The binder in this study, a nanobody, came to cover a surface of β-strands and adjoining loops on the DUF1488 domain-containing protein of Paraburkholderia aspalathi. All structures described here were predicted by computation, and each outcome reflects a score of the modelled interface rather than an experiment.

Target sequence: MEIVFPTPDAVSFEDGHAVFDAIVDGEPVNCLITEGALSAAALVDHIIPRKEAFSIGRSSIFEAVTRILKASPGVPVVLTWADLTMASVSAS

Starting nanobody: QVQLVESGGGVVQAGGSLRLSCAASGSTISKDRMAWYRQAPGNVRRLVAAISADGRTTNYEDSVRGRFTISRDNAENTVSLQMNSLKPEDTAIYYCNVISIDYDRRRLYSSWGQGTQVTVSS

Backbone model:
């Protein structure tokens, strides 16, 4: 399975979420990163802009999305706070 | 399950305009994110324009910014793409996409149309 993530300028910030496409074996798969997931990925104790939170948490976000896509290929992804906190514990 | 049908494609001279329309049936799209994608021969399908679920945010691929305008009509259950100043490199199959978020089930539902061809001749 080949997964290609977007460059930063291809990530849209809408309604408090981040939205982008992961290209999975040449096909776009819609991904939505909830406001809670952005906060969890950024690991900060204060309010910051969504673009900044995504930038800080980018590796954690893409790692979690990769795990979900490997488990459910081609299925649109919603990433929540729980996916970053609970899944991290389970993966270890 | 929502079904999407694109229309408005065709052949146009460079510098011309087209308006694509995407009609949704089977469910309302008033709370959904809508997008247009395109796929040129030999390339992956890529985002062209998107309008957020609440209609307040639009996003455009750099190459179409200022030339294309995405809009939605919730009363008609449609999304449109006004394409101005068309160039030969805009030649592609254009696809409509809808994303519905089910926060209770933590699921994203995505649907695609079958596509409409746009050909821009020089």
């Amino acid at each position: 399975m080949e997964i290609v993530f977007p460059t930063p300028d291809a990530v849209s910030f809408e309604d408090g979420h981040a939205v982008f496409d992961a290209i999975v074996d040449g096909e776009p798969v819609n991904c939505l990163i909830t406001e809670g997931a952005l906060s969890a990925a950024a690991l900060v104790d204060h309010i910051i802009p969504r673009k900044e939170a995504f930038s800080i948490g980018r590796s954690s976000i893409f790692e979690a999305v990769t795990r979900i896509l490997k488990a459910s290929p081609g299925v649109p992804v919603v990433l929540t706070w729980a996916d970053l906190t609970m899944a991290s514990v389970s993966a270890s | 399950q929502v079904q999407l049908v694109e229309s408005g494609g065709g052949v146009v001279q460079a510098g011309g305009s087209l308006r694509l329309s995407c009609a949704a049936s089977g469910s309302t799209i008033s709370k959904d994110r809508m997008a247009w994608y395109r796929q040129a021969p030999g390339n992956v399908r890529r985002l062209v324009a998107a309008i957020s679920a609440d209609g307040r945010t639009t996003n455009y691929e750099d190459s179409v910014r200022g030339r294309f305008t995405i809009s939605r009509d919730n009363a008609e259950n449609t999304v449109s793409l006004q394409m101005n100043s068309l160039k030969p490199e805009d030649t592609a199959i254009y696809y409509c996409n809808v994303i519905s978020i089910d926060y209770d089930r933590r699921r994203l539902y995505s649907s695609w149309g079958q596509g409409t061809q746009v050909t821009v001749s020089s």

Residues are numbered sequentially along each chain, without an antibody numbering scheme. Every replacement was made in the nanobody, on the running best, and the new design was compared with that parent. The starting nanobody, which had no reliably predicted pose on the target, was the first running best.

## Design 1: S110N

S110N put an amide in place of a hydroxyl in CDR3, where the serine had no assignable contacts. The design was inferior by the score. Its pose was also uncertain, so contacts could not explain the difference.

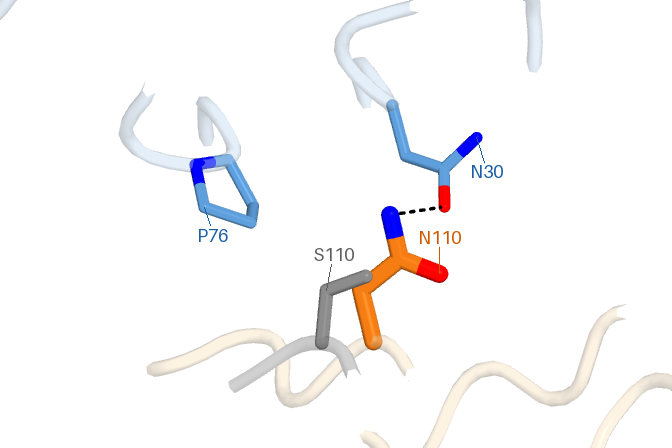
S110N is shown near target N30 and P76, with the old side chain gray, the new one orange and target residues blue, as in all the close-ups. The close-ups each come from a single predicted structure, whose polar contacts are dashed; a bond that most other predictions lack is treated as absent in the text.

## Design 2: N97Y and Y103T

N97Y added an aromatic ring at the base of CDR3, while Y103T removed one farther along. Neither original residue had a known partner. By the score, the pair was inferior to the start, and the nanobody still could not be placed reliably.

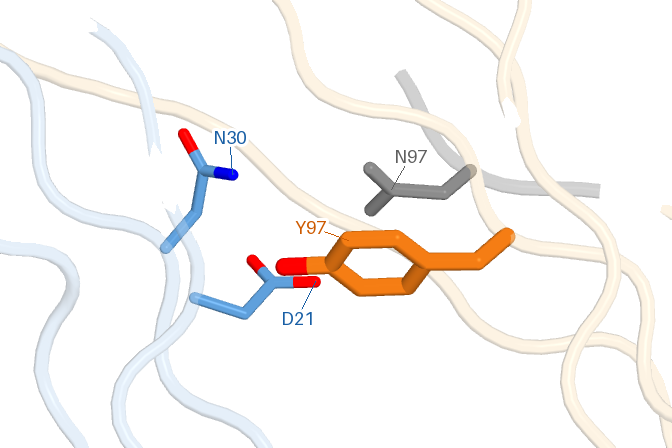
N97Y is shown with target D21 and N30.

## Design 3: R33K and R107L

R33K kept a positive charge in CDR1, and R107L exchanged one in CDR3 for a hydrophobic side chain. The contacts of both arginines were undefined. This design proved inferior by the score, with no dependable pose from which to infer a cause.

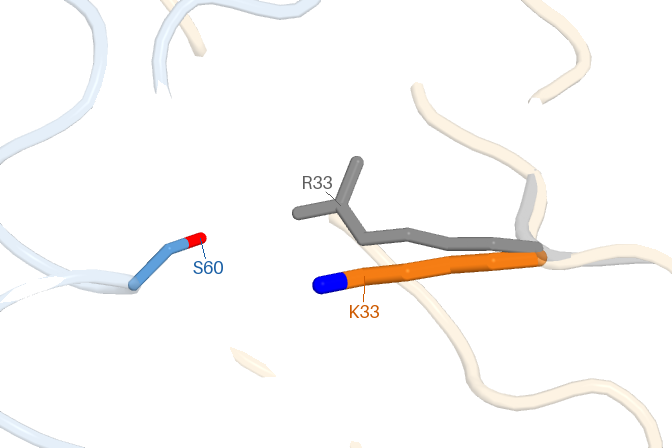
R33K is shown near target S60, with the old binder laid onto the new pose.

## Design 4: A53R and N59S

In CDR2, A53R introduced a long, charged side chain and N59S shortened a polar one, at positions with no established contacts. The result was inferior by the score. The pose remained unresolved, and the starting sequence stayed the running best.

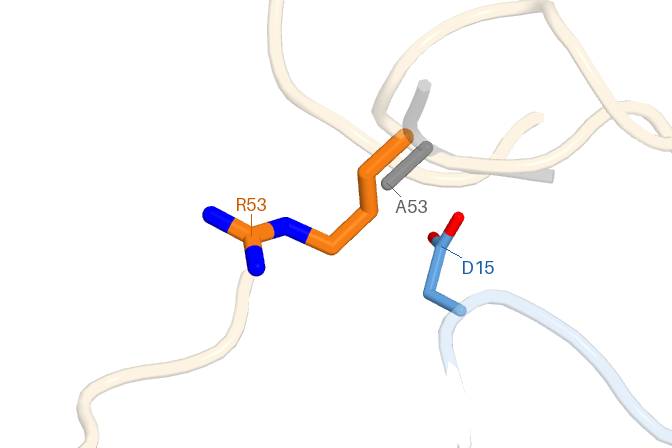
A53R is shown beside target D15.

## Design 5: R106H and R107K

R106H and R107K replaced adjacent CDR3 arginines, neither of which had an identifiable partner. The design was superior by the score and became the running best.

A credible pose now emerged, in which H106 rested against target T80 and K107 grazed target V78. A compact, largely neutral histidine may have suited this uncharged patch better than arginine, although the two replacements could not be credited separately.

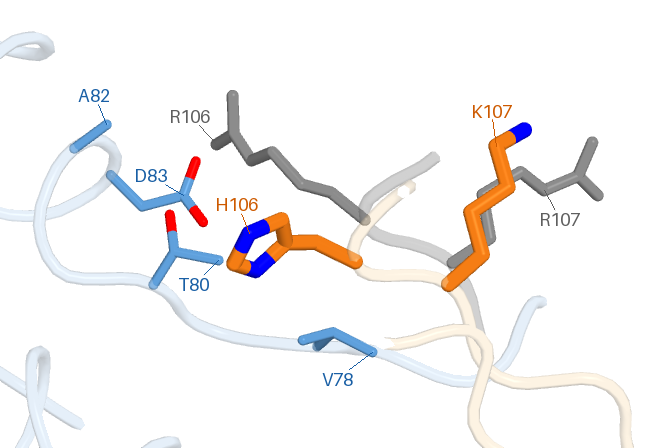
R106H and R107K are shown with target V78, T80, A82 and D83.

## Design 6: A53S and S110N

A53S was combined with S110N. In the running best, A53 made a backbone hydrogen bond to target D15, while S110 hydrogen-bonded to target N30 and lay against target P76. The pair was far inferior by the score, and the pose became unreliable. Serine could in principle have kept the backbone bond, and asparagine can also form hydrogen bonds, so the old contacts offered no clear explanation.

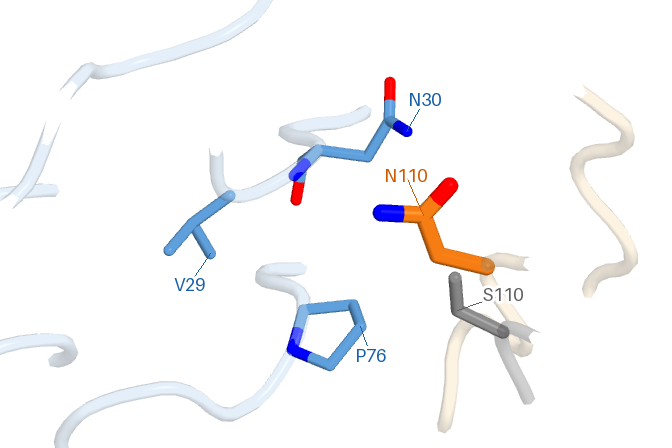
S110N is shown with target V29, N30 and P76.

## Design 7: N97D and L108E

N97D and L108E placed two acidic groups in CDR3. N97 had only brushed target N30, whereas L108 had nestled against target L32, P76 and V78. The score marked this design as far inferior, and no trustworthy pose remained. Pressing a carboxylate into that hydrophobic patch was probably costly, though D97 may also have contributed.

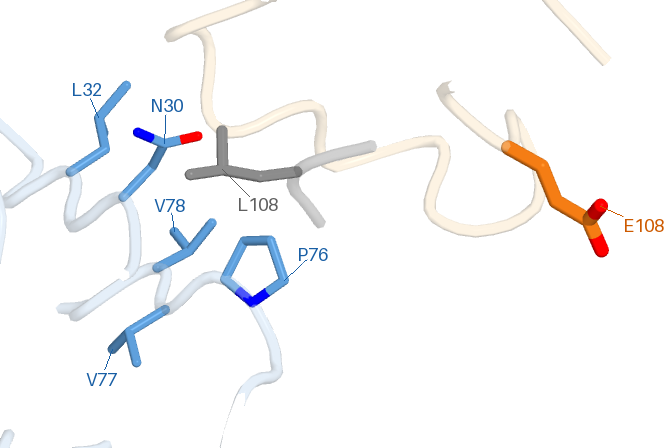
L108E is shown with target N30, L32, P76, V77 and V78, the variant laid onto the earlier pose.

## Design 8: S52G and N59I

S52G removed a CDR2 side chain that lay against target E14, and N59I made a residue at the fringe of target S12 hydrophobic. Together they were far inferior by the score. The nanobody lost its defined placement, perhaps because glycine gave up a contact and loosened the loop, or because isoleucine suited the polar surroundings poorly.

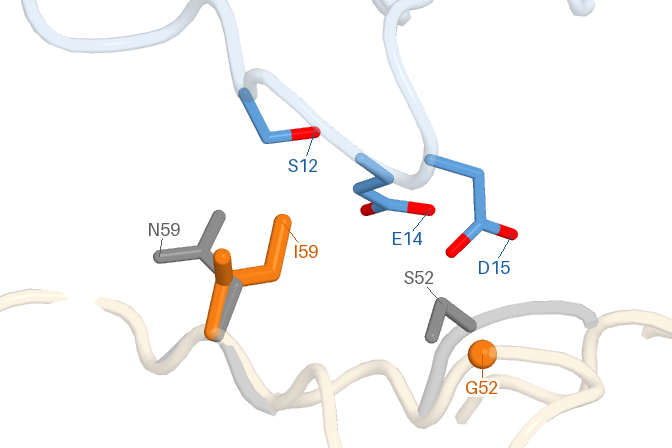
N59I and S52G are shown with target S12, E14 and D15, the variant laid onto the earlier pose.

## Design 9: H106G

H106G removed the ring that rested on target T80. This single replacement was inferior by the score and left the pose uncertain. Histidine therefore seemed to contribute something of its own, either its contact or a restraint on the loop, beyond the absence of the original arginine.

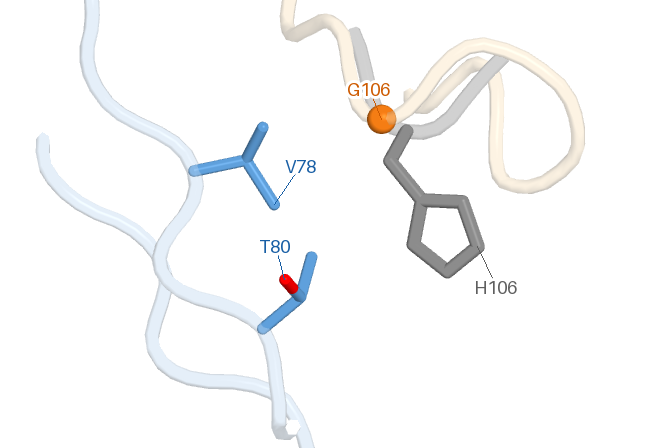
H106G is shown with target V78 and T80.

## Design 10: I99L and S110N

I99L and S110N altered two CDR3 residues that met target N30. I99 packed against it, while S110 hydrogen-bonded to it and touched target P76. The design was far superior by the score, and both replacements were carried forward.

L99 and N110 kept the same partners, and binder Y103 gained a hydrogen bond to target H17. Moving the side-chain branch at position 99 may have let the loop settle more favorably. S110N had appeared in two inferior designs, so its effect may have depended on context, but I99L was never tested alone and neither could be given the credit.

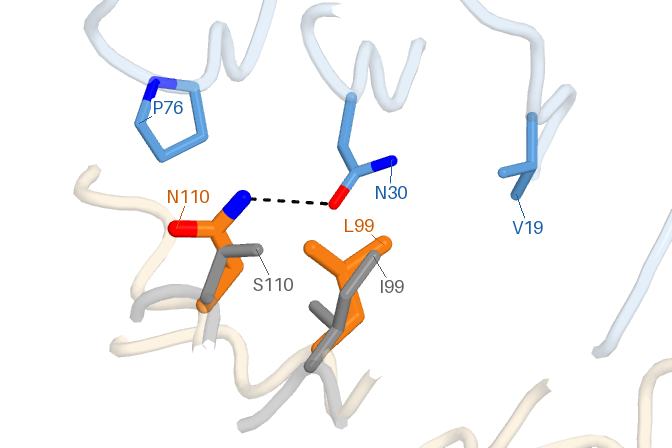
S110N and I99L are shown with target V19, N30 and P76.

## Design 11: S52R and L108F

S52R and L108F enlarged two contact residues. S52 adjoined target E14, and L108 now touched target L32, P76, V77 and V78. By the score, the design was far inferior, and its pose could not be trusted. Arginine might have paired with glutamate, and phenylalanine was still hydrophobic, so crowding at one or both sites was a plausible cause.

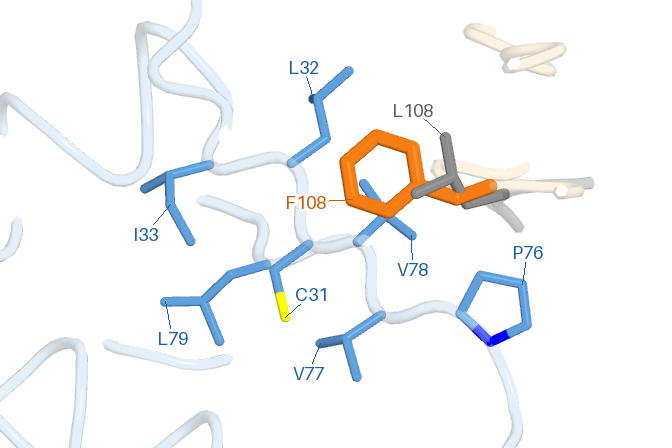
L108F is shown among target residues including L32, P76, V77 and V78, the variant laid onto the earlier pose.

## Design 12: R33I and L108M

R33I replaced an arginine that formed a salt bridge with target E14 and packed against both it and target V19. L108M put an unbranched side chain on the patch around target L32 and V78. The combination was far inferior by the score, with no convincing pose. Isoleucine could not supply the salt bridge, which may have been reason enough, so the effect of methionine remained unknown.

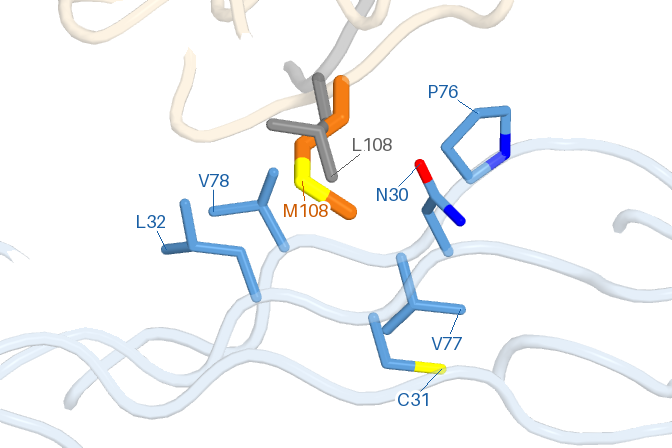
L108M is shown with target N30, C31, L32, P76, V77 and V78.

## Design 13: D54S

D54S changed a CDR2 aspartate that pressed against target D15, placing two negative charges close together. This design was superior by the score and became the running best.

S54 hydrogen-bonded to D15 through both backbone and side chain, and binder T57 came to rest against target E14. The gain probably arose from exchanging a repulsive carboxylate for a neutral hydrogen-bond donor.

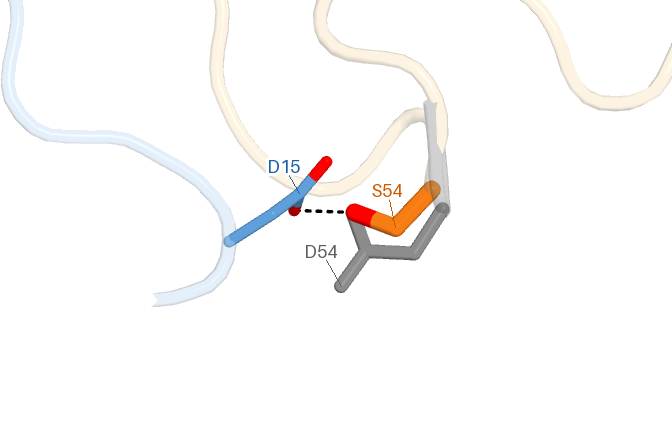
D54S is shown beside target D15.

## Design 14: S100D and Y103L

In CDR3, S100D changed a residue with no persistent target contact, and Y103L removed the hydrogen bond to target H17. The design was about level by the score, and neither replacement was kept.

D100 likewise found no steady partner, while L103 packed against H17. Binder H106 gained contact with target V78, and binder L108 with target N30. However, binder R33 lost contact with target V19, binder T57 left target E14, and binder N97 lost a hydrogen bond to target N30. These gains and losses may have roughly cancelled.

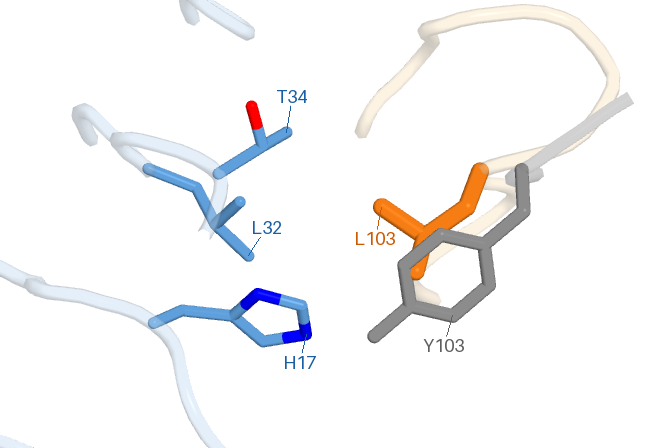
Y103L is shown with target H17, L32 and T34.

## Design 15: S54N

S54N substituted an amide for the serine that hydrogen-bonded to target D15. The score was essentially unchanged, and serine stayed in the running best.

N54 preserved the hydrogen bonding and also packed against D15, while binder T57 lost its contact with target E14. Asparagine is nearly the size of the original aspartate, which suggested that charge, more than bulk, had been the drawback there.

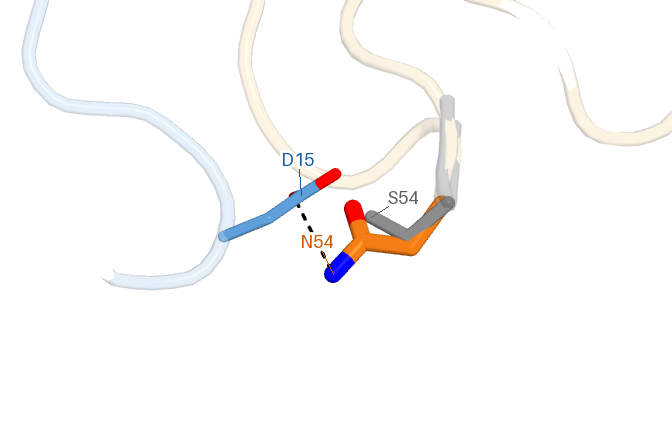
S54N is shown beside target D15.

## Design 16: S52G and L108P

S52G removed the side chain next to target E14, and L108P replaced the leucine lying on target L32, P76, V77 and V78. The outcome was far inferior by the score, with no reliable placement. Proline shortened the side chain and constrained the backbone, but S52G had also been part of an earlier large decline, so either could have been responsible.

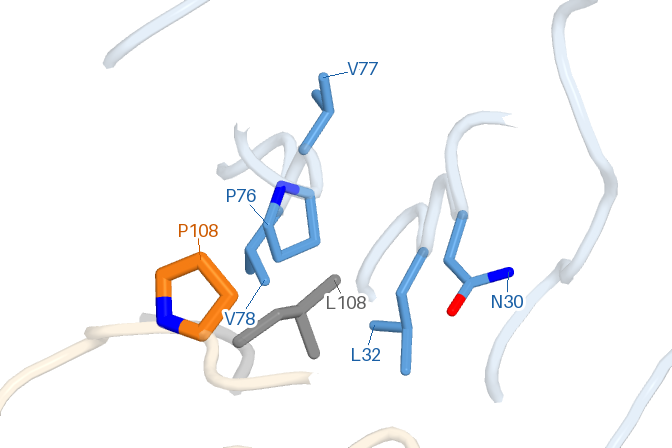
L108P is shown with target N30, L32, P76, V77 and V78.

## Design 17: L99R and L108V

L99R put a charge where leucine packed against target N30, and L108V shortened the residue on the neighboring hydrophobic patch. This pair scored as far inferior, and the pose became doubtful. Arginine may have been hard to accommodate, or valine too short to span the patch.

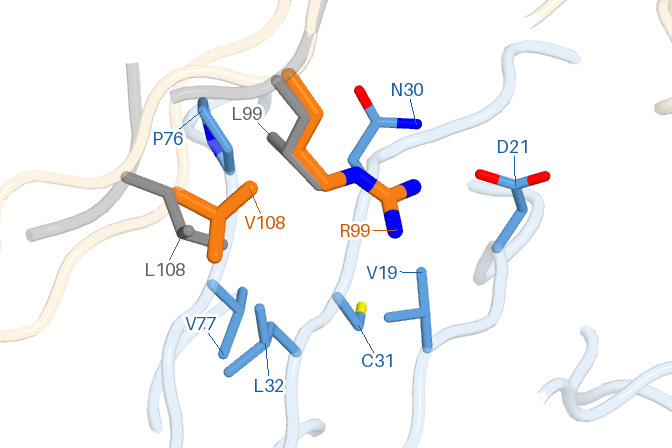
L108V and L99R are shown with target residues including V19, N30, L32 and P76, the variant laid onto the earlier pose.

## Design 18: R33M

R33M kept a long side chain but removed the charge from the residue that touched target V19 and formed a salt bridge with target E14. Alone, it was far inferior by the score, and no dependable pose survived. Together with design 12, this suggested that hydrophobic packing could not substitute for the ion pair. R33K had kept the charge, but it was tested with another replacement and before any pose existed, so it said little about lysine here.

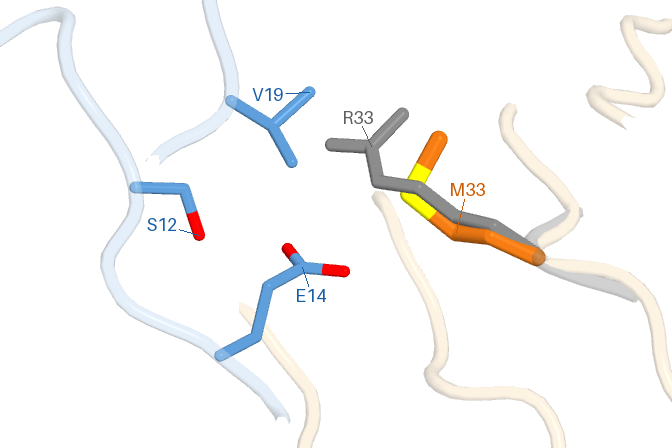
R33M is shown with target S12, E14 and V19, the variant laid onto the earlier pose.

## Design 19: S52V and N110D

S52V placed a branched hydrophobic group where serine met target E14. N110D charged the residue that hydrogen-bonded to target N30 and touched target P76. The design was far inferior by the score and lacked a credible pose. Valine may have crowded the glutamate, or aspartate may have missed the amide's ability to donate a hydrogen bond.

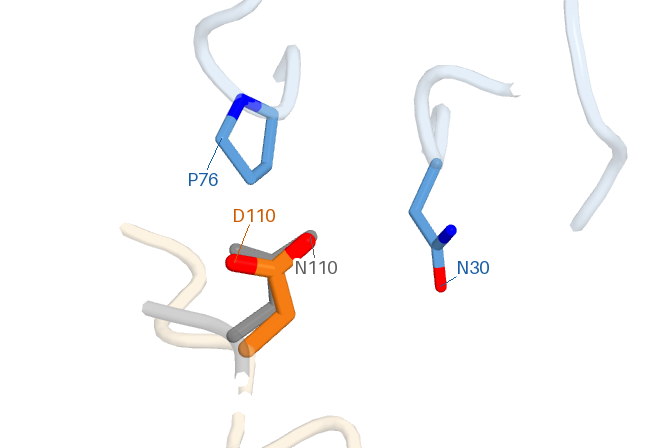
N110D is shown with target N30 and P76.

## The resulting nanobody

The best design overall was design 13, which carried D54S, I99L, R106H, R107K and S110N. It was far superior to the start by the score, and its interface was predicted with confidence.

Final nanobody: QVQLVESGGGVVQAGGSLRLSCAASGSTISKDRMAWYRQAPGNVRRLVAAISASGRTTNYEDSVRGRFTISRDNAENTVSLQMNSLKPEDTAIYYCNVLSIDYDRHKLYNSWGQGTQVTVSS

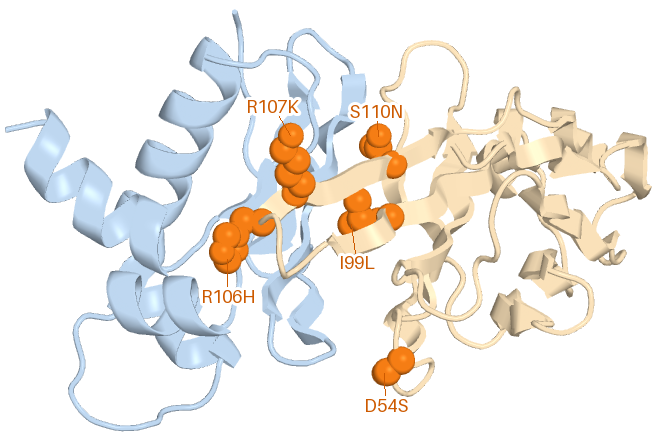
The whole final complex is shown with the target pale blue, the binder pale orange and the side chains that differ from the start as orange spheres.

## What the predictions favored

At target E14 and D15, the predictions favored a positive charge and neutral hydrogen-bond donors: binder R33 paired with E14, and serine or asparagine at binder position 54 bonded to D15. A hydrophobic residue at 33 and an acidic one at 54 were disfavored.

Around target N30, the preferred arrangement combined hydrogen bonds from binder N97 and N110 with packing from L99. Binder L108 covered the hydrophobic patch of target L32, P76, V77 and V78, with I101 also on L32. Nearby, binder H106 on target T80 was preferred to glycine, while Y103 at target H17 appeared more tolerant of change.

The nanobody framework supplied further contacts that were never varied: Y37 hydrogen-bonded to target D21 and N30, R45 formed a salt bridge with target E27, V44 packed against target I23 and G26, and W112 against target P28. Binder D62 remained near target D9, an untested pairing of like charges.

Finally, the predictions favored keeping the small S52 and the branched L108, and avoiding new charges at binder positions 97, 99 and 110. Every design that broke these rules was far inferior, although each carried two replacements, which left the individual preferences less certain than those at positions 33, 54 and 106.